# Editing a minibinder against RimM

The target is ribosome maturation factor RimM from Corynebacterium.

Target sequence: MELNIGRVVKSHGIKGEVAVEVTTDDPDVHFAVGETLTGKQAGKEVELTVKTMRPHQKRLLVSFEEVPDRTAADSLRSMKFFAEPLEHDAEEDGYYDHELTGLEVRMDGTRIGEVTGVMDTPNRKILEVDYQGREVLIPFVMDIVPEVDLEQGYLTITPPEGLLDV

Starting binder: SDPYSEKNVLKRFERIKNRFLKEAENFKEKDQPEIKKKIRGPHTNIDIVLKYLFKAGGEGTPEHKEATERLRDKFIKHMKEILKEFQ

Modelled complex:
């Protein structure tokens, strides 16, 4: 699956930069220097490698290894950019609360409880878990929650000593 | 001083414990030692979670302040559940 992450609005300057209207929440990842993007324009596809990227006003200025000058950049007008969806990284917390609520909680392969809710905090989630009829709070970080399987409906915990003591 | 600093949040949790230790004195004398023991703790789950909350950054933001208030409310609820076992 490919996501639309932006669109060329115009060329910028004489060194092959284009002004990009961003349509992703993660532009710093998708438009990072060295990333390869798929550009789609008038039914044609091209792969482009990000050479430079910088914020400018409310858009991004991006140049590509394949686009050396203004003439080449002008030819990209209205091109849409696509990239693969970001894979979830335990450090990035790419889950909605409703996706986590209701998941079975496993430790050492054994069901020990169920996520009943989520507390959102800056940079981290905290899981509210029903454990043996009591509530425990589990920080949603890779060291403690190394695996989430939304398809099978569970997550795995490796809690530090004492975390499950209420 | 800042009521949402880590030091002051921890002091608030200690004041909550002291409040419930005093409430325990309204219970039967035979039950008071056990009630007070449960109130004193340890409360290892909440202690670890508070450490993670402050370690993760964002202190001073509205979201961080709200999280400390929600943790406080959960702690108060836990204290009330301890007392309810003896009513």
């Amino acid at each position: 699956m490919e996501l639309n992450i932006g669109r060329v609005v115009k060329s910028h300057g004489i060194k092959g930069e284009v002004a990009v209207e961003v349509t992703t929440d993660d532009p710093d990842v998708h438009f990072a220097v060295g990333e390869t993007l798929t550009g789609k324009q008038a039914g044609k596809e091209v792969e482009l490698t990000v050479k430079t990227m910088r914020p400018h006003q409310k858009r991004l200025l991006v140049s590509f290894e394949e686009v050396p000058d203004r003439t080449a950049a002008d030819s990209l007008r209205s091109m849409k950019f696509f990239a693969e969806p970001l894979e979830h990284d335990a450090e990035e917390d790419g889950y909605y609360d409703h996706e986590l609520t209701g998941l079975e909680v496993r430790m050492d392969g054994t069901r020990i409880g169920e996520v009943t809710g989520v507390m959102d905090t800056p940079n981290r989630k905290i899981l509210e878990v029903d454990y043996q009829g009591r509530e425990v709070l589990i920080p949603f970080v890779m060291d403690i929650v190394p695996e989430v399987d939304l398809e099978q409906g569970y997550l795995t915990i490796t809690p530090p000593e004492g975390l499950l003591d209420v | 001083s800042d009521p949402y600093s880590e030091k002051n949040v921890l002091k608030r949790f200690e004041r909550i414990k002291n409040r419930f230790l005093k409430e325990a004195e309204n219970f039967k004398e035979k039950d008071q030692p056990e009630i007070k023991k449960k109130i004193r703790g340890p409360h290892t789950n909440i202690d670890i979670v508070l450490k993670y909350l402050f370690k993760a950054g964002g202190e001073g933001t509205p979201e961080h302040k709200e999280a400390t208030e929600r943790l406080r409310d959960k702690f108060i609820k836990h204290m009330k559940e301890i007392l309810k076992e003896f009513q």

Every structure and outcome here is a computational prediction, with nothing measured in an assay.

## N45Q

Q: Would passing over N45Q mean missing a better binder?

A: Yes, it is predicted to bind better, and it becomes the incumbent. On binder helix 2, N45 hydrogen-bonds to the target backbone at L137, L163 and D165. Q45 keeps only the L163 bond but also packs against that leucine, while binder Y52 gains contact with target V141. The longer amide may simply fit better.

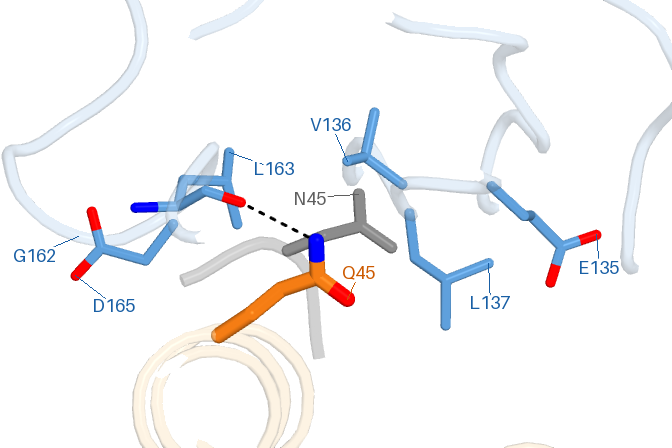
N45Q with the old binder laid onto the new pose: old side chain gray, new orange, and target residues, including V136, L137, L163 and D165, blue. These views use one predicted model apiece and draw its polar contacts as dashes; the description keeps to bonds found in a majority of the models.

## Q32R

Q: How does Q32R stack up against the incumbent?

A: Roughly level in predicted binding, so it is not kept. Neither side chain makes steady target contact from this part of helix 2.

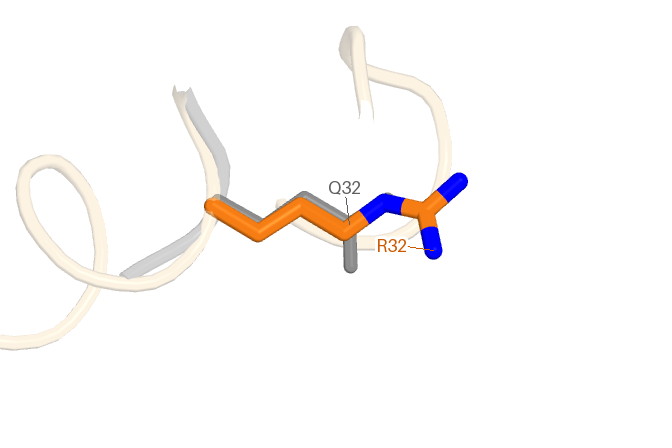
Q32R, with no target residue near enough to draw.

## I48V, V49I and G57S

Q: What is the verdict on I48V, V49I and G57S: tighter, looser or the same?

A: Much looser, by prediction, and the incumbent stays. On helix 2, I48 rests against target G162 and L163, and V49 against target L137; the binder's loop residue G57 grazes target N123. The variant cannot be placed reliably on the target, so there are no new contacts to explain the loss.

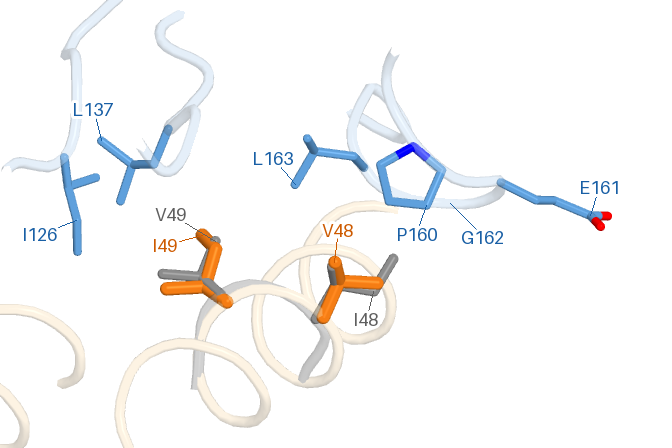
I48V and V49I near target I126, L137, G162 and L163.

## D2N

Q: Is D2N likely to strengthen binding?

A: No, it is predicted to be neutral and is left out. This loop position has no lasting target contact either way. Binder K38 comes near the like-charged target R134, at no apparent cost.

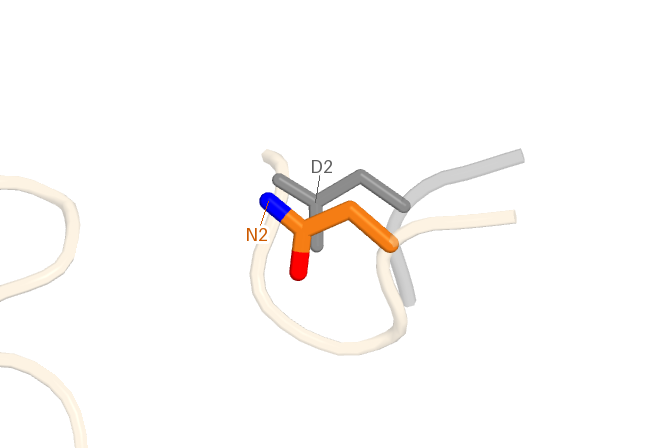
D2N, with no target residue within drawing range.

## Y52L, T61Q and K74Y

Q: Is the variant with Y52L, T61Q and K74Y a poorer binder than the incumbent?

A: Yes, far poorer in the prediction, so it is set aside. On helix 2, L52 keeps the tyrosine's contacts with target P139 and I144 but exchanges V141 for P160 and L163. On helix 3, Y74 replaces salt bridges to target E128 and E135 with packing and a hydrogen bond to E135. Binder loop residue 61 brushes target R124 instead of P122. The pose shifts and binder Q45 loses target L163, though no single edit can be blamed.

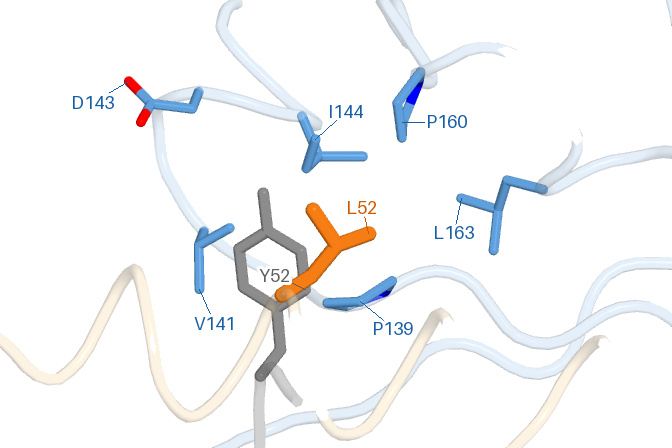
Y52L among target P139, V141, I144, P160 and L163.

## I48L, L53I and G57E

Q: What are I48L, L53I and G57E likely to do to binding?

A: They are predicted to diminish it sharply, and none is kept. Binder residue 48 still meets target G162 and L163, residue 53 adds target I126 to T121, and residue 57 still skims target N123. On helix 3, A67 loses target T121 and K74 loses target L137. These modest changes hardly explain so large a drop.

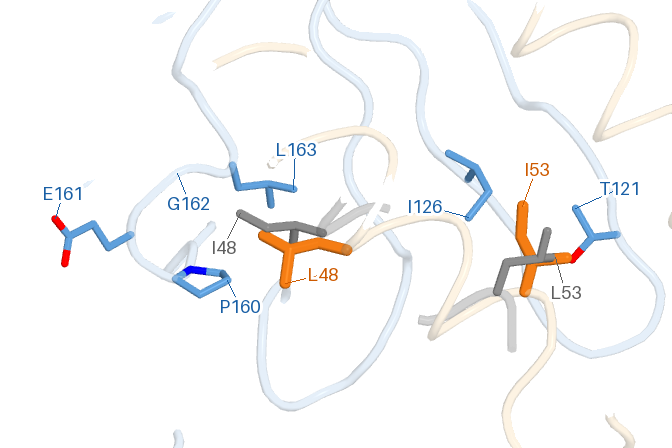
I48L and L53I beside target T121, I126, G162 and L163.

## Q45T

Q: Would dropping Q45T mean missing a better binder?

A: No, drop it; predicted binding declines steeply. Binder Q45 lies against target V136 and L163 and bonds to the L163 backbone, whereas T45 yields no trustworthy pose. Short, branched threonine probably cannot reach the backbone as asparagine and glutamine do.

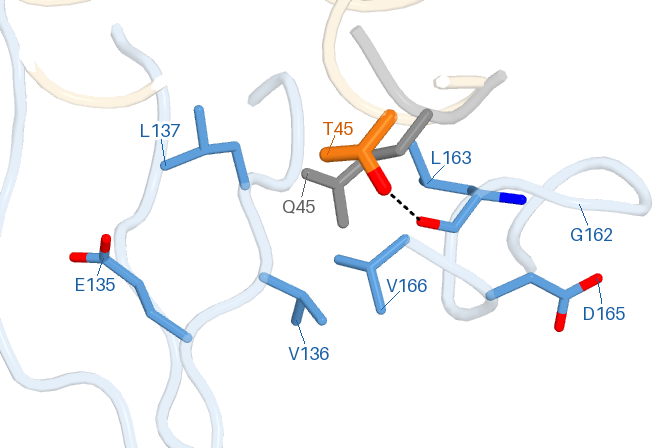
Q45T near target V136, L137, L163 and D165.

## A67L

Q: How does A67L compare with the incumbent?

A: Behind it in predicted binding, so alanine stays. On helix 3, A67 touches target T121. Leucine also reaches target M119, but binder K74 loses target L137. The extra bulk may disturb how the helix sits.

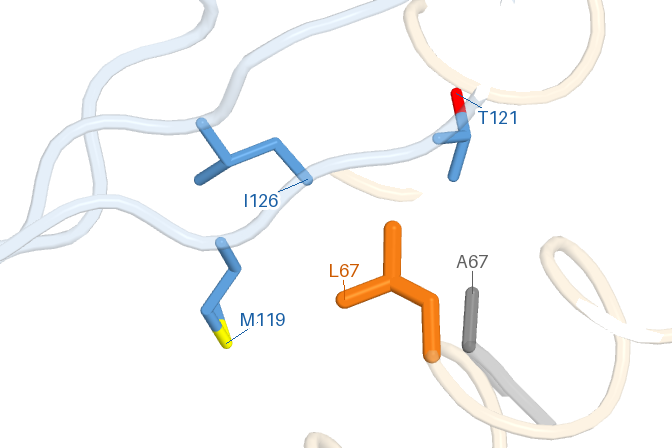
A67L with target M119, T121 and I126.

## L53F, R70M and L71V

Q: Tighter, looser or the same with L53F, R70M and L71V?

A: Far looser, as modelled, so the incumbent stands. Binder residue 53 still contacts target T121, and residues 70 and 71 on helix 3 still contact target M119. Binder T44 loses target G162, while Q45 gains a bond to the target backbone at D165. The contacts leave the large loss unexplained.

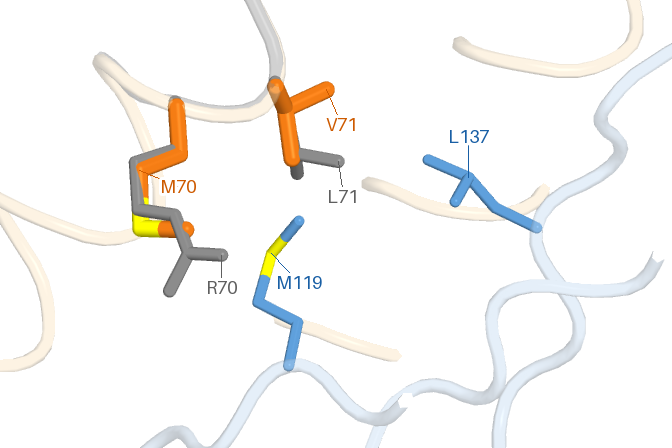
L71V and R70M near target M119 and L137, with the old binder overlaid on the new pose.

## G41H, A56D and T61W

Q: Are G41H, A56D and T61W likely to strengthen binding?

A: No, they are expected to weaken it greatly and are discarded. On helix 2, A56 lies against target R124 and makes a backbone hydrogen bond to target N123; D56 trades both for a salt bridge to R124. Binder residue 41 still only grazes target D165, and W61 loses a faint touch on target P122. The pose shifts, and even another new salt bridge, from binder K55 to target D143, does not compensate.

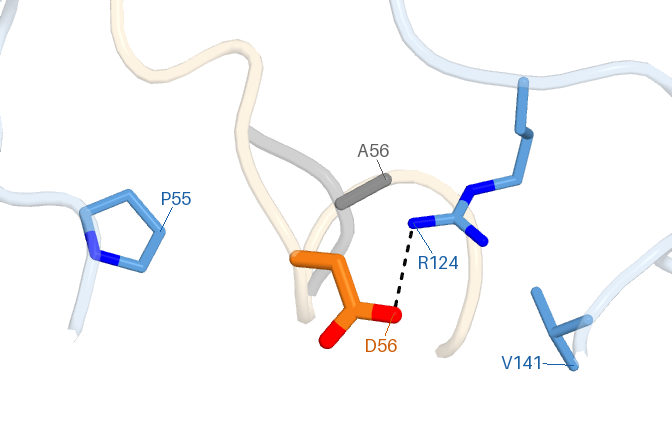
A56D near target P55, R124 and V141, with the old binder overlaid on the new pose.

## H64I

Q: Does H64I make a poorer binder than the incumbent?

A: Yes, it is predicted to be poorer, so histidine stays. On helix 3, H64 leans on target P122, while isoleucine finds no steady partner. Flat rings often pack well against proline, which may be what is lost.

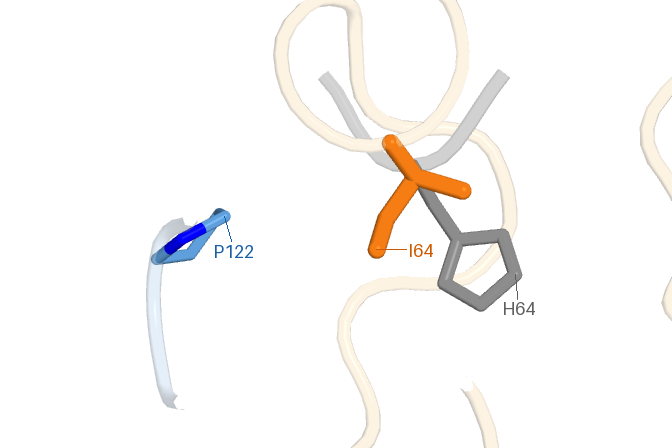
H64I beside target P122.

## G41N, P42R and K55E

Q: What are G41N, P42R and K55E likely to do to binding?

A: Enhance it, the prediction says, and this variant becomes the incumbent. All three sit on helix 2. N41 packs against target D165, which glycine only brushed. R42 swaps proline's contact with target V166 for a hydrogen bond to the target backbone at E135. Binder residue 55 has no steady contact before or after.

Binder K38 now bonds to the target backbone at V166, and Q45 moves its hydrogen bond from target L163 to D165. This rearranged polar network may explain the gain, but the credit belongs to the edits as a group.

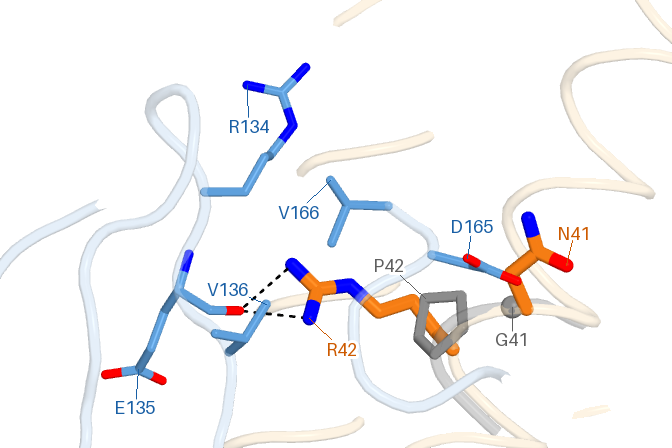
P42R and G41N with target R134, E135, V136, D165 and V166.

## K74T

Q: Would skipping K74T mean missing a better binder?

A: No, predicted binding is about the same, and lysine stays. Threonine keeps contact with target L137 but loses M119 and the salt bridges to E128 and E135. Binder K77 pairs with target E135 instead, perhaps offsetting the loss.

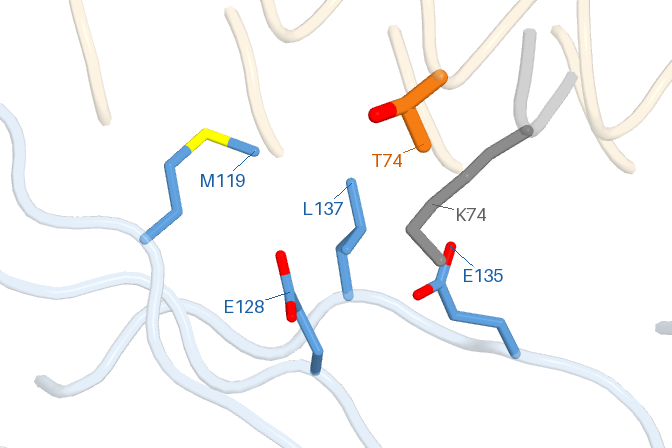
K74T with target M119, E128, E135 and L137.

## E55Q, P62E and R70K

Q: How does the variant with E55Q, P62E and R70K stack up?

A: Roughly level in computed binding, leaving the incumbent in place. Binder positions 55 and 62 make no steady target contact, and K70 rests on target M119 as arginine did. Binder Y52 loses a backbone hydrogen bond to target R124 without evident penalty.

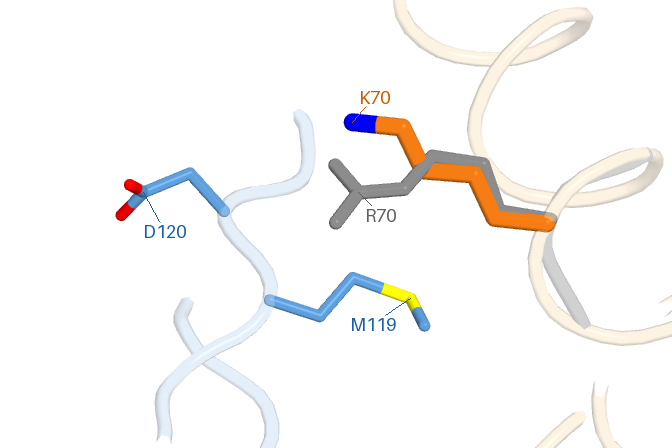
R70K beside target M119 and D120.

## Q45W, Y52E and A67I

Q: Do Q45W, Y52E and A67I give tighter, looser or unchanged binding?

A: Much looser in the prediction, so they are not adopted. Binder W45 spreads over target I138, P139, I144, P160 and L163, bonding to the backbone of L137 instead of D165. Binder E52 gains a salt bridge to target R124 but loses I144, and binder I67 adds target M119 and D120. Crowding, or a charge beside a hydrophobic patch, could outweigh the added contacts.

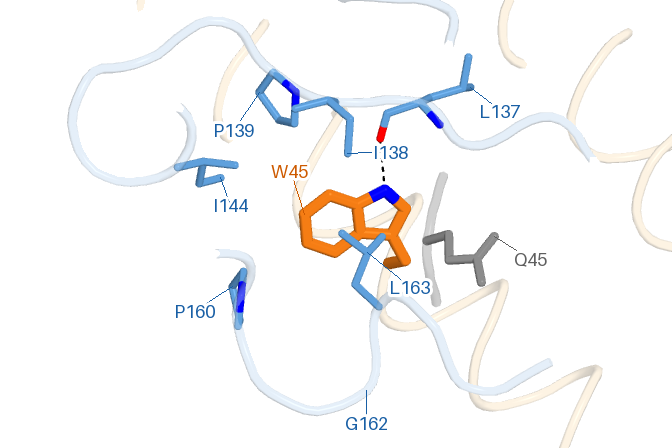
Q45W among target L137, I138, P139, I144, P160 and L163.

## The resulting design

The best design carries N45Q, G41N, P42R and K55E. It is predicted to bind far better than the start, with a confidently modelled interface.

Final binder: SDPYSEKNVLKRFERIKNRFLKEAENFKEKDQPEIKKKIRNRHTQIDIVLKYLFEAGGEGTPEHKEATERLRDKFIKHMKEILKEFQ

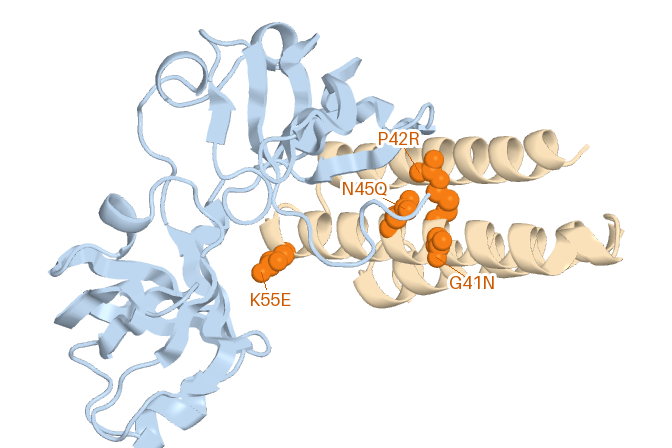
The whole final complex, with the target pale blue, the binder pale orange and side chains that differ from the start as orange spheres.

## What RimM wants from a binder

The predictions favor polar side chains on helix 2 that reach the target's backbone. Glutamine at binder position 45 is the clearest case, beating asparagine and threonine. N41 and R42 are supported only together with E55.

Further along, binder I48, V49, Y52 and L53 cover a largely hydrophobic target surface that includes T121, I126, L137, P139, I144 and L163, while binder A56 sits against target N123 and R124. Every variant altering these binder positions falls far behind, even with conservative swaps, although each carries several edits.

On helix 3, the predictions favor small A67 against target T121 and histidine over isoleucine at 64. Binder position 70 tolerates lysine and 74 tolerates threonine, while edits away from the interface alone change little. Avoid a short, branched residue at 45, extra bulk at 67, and added packing or salt bridges that come at the expense of the existing fit.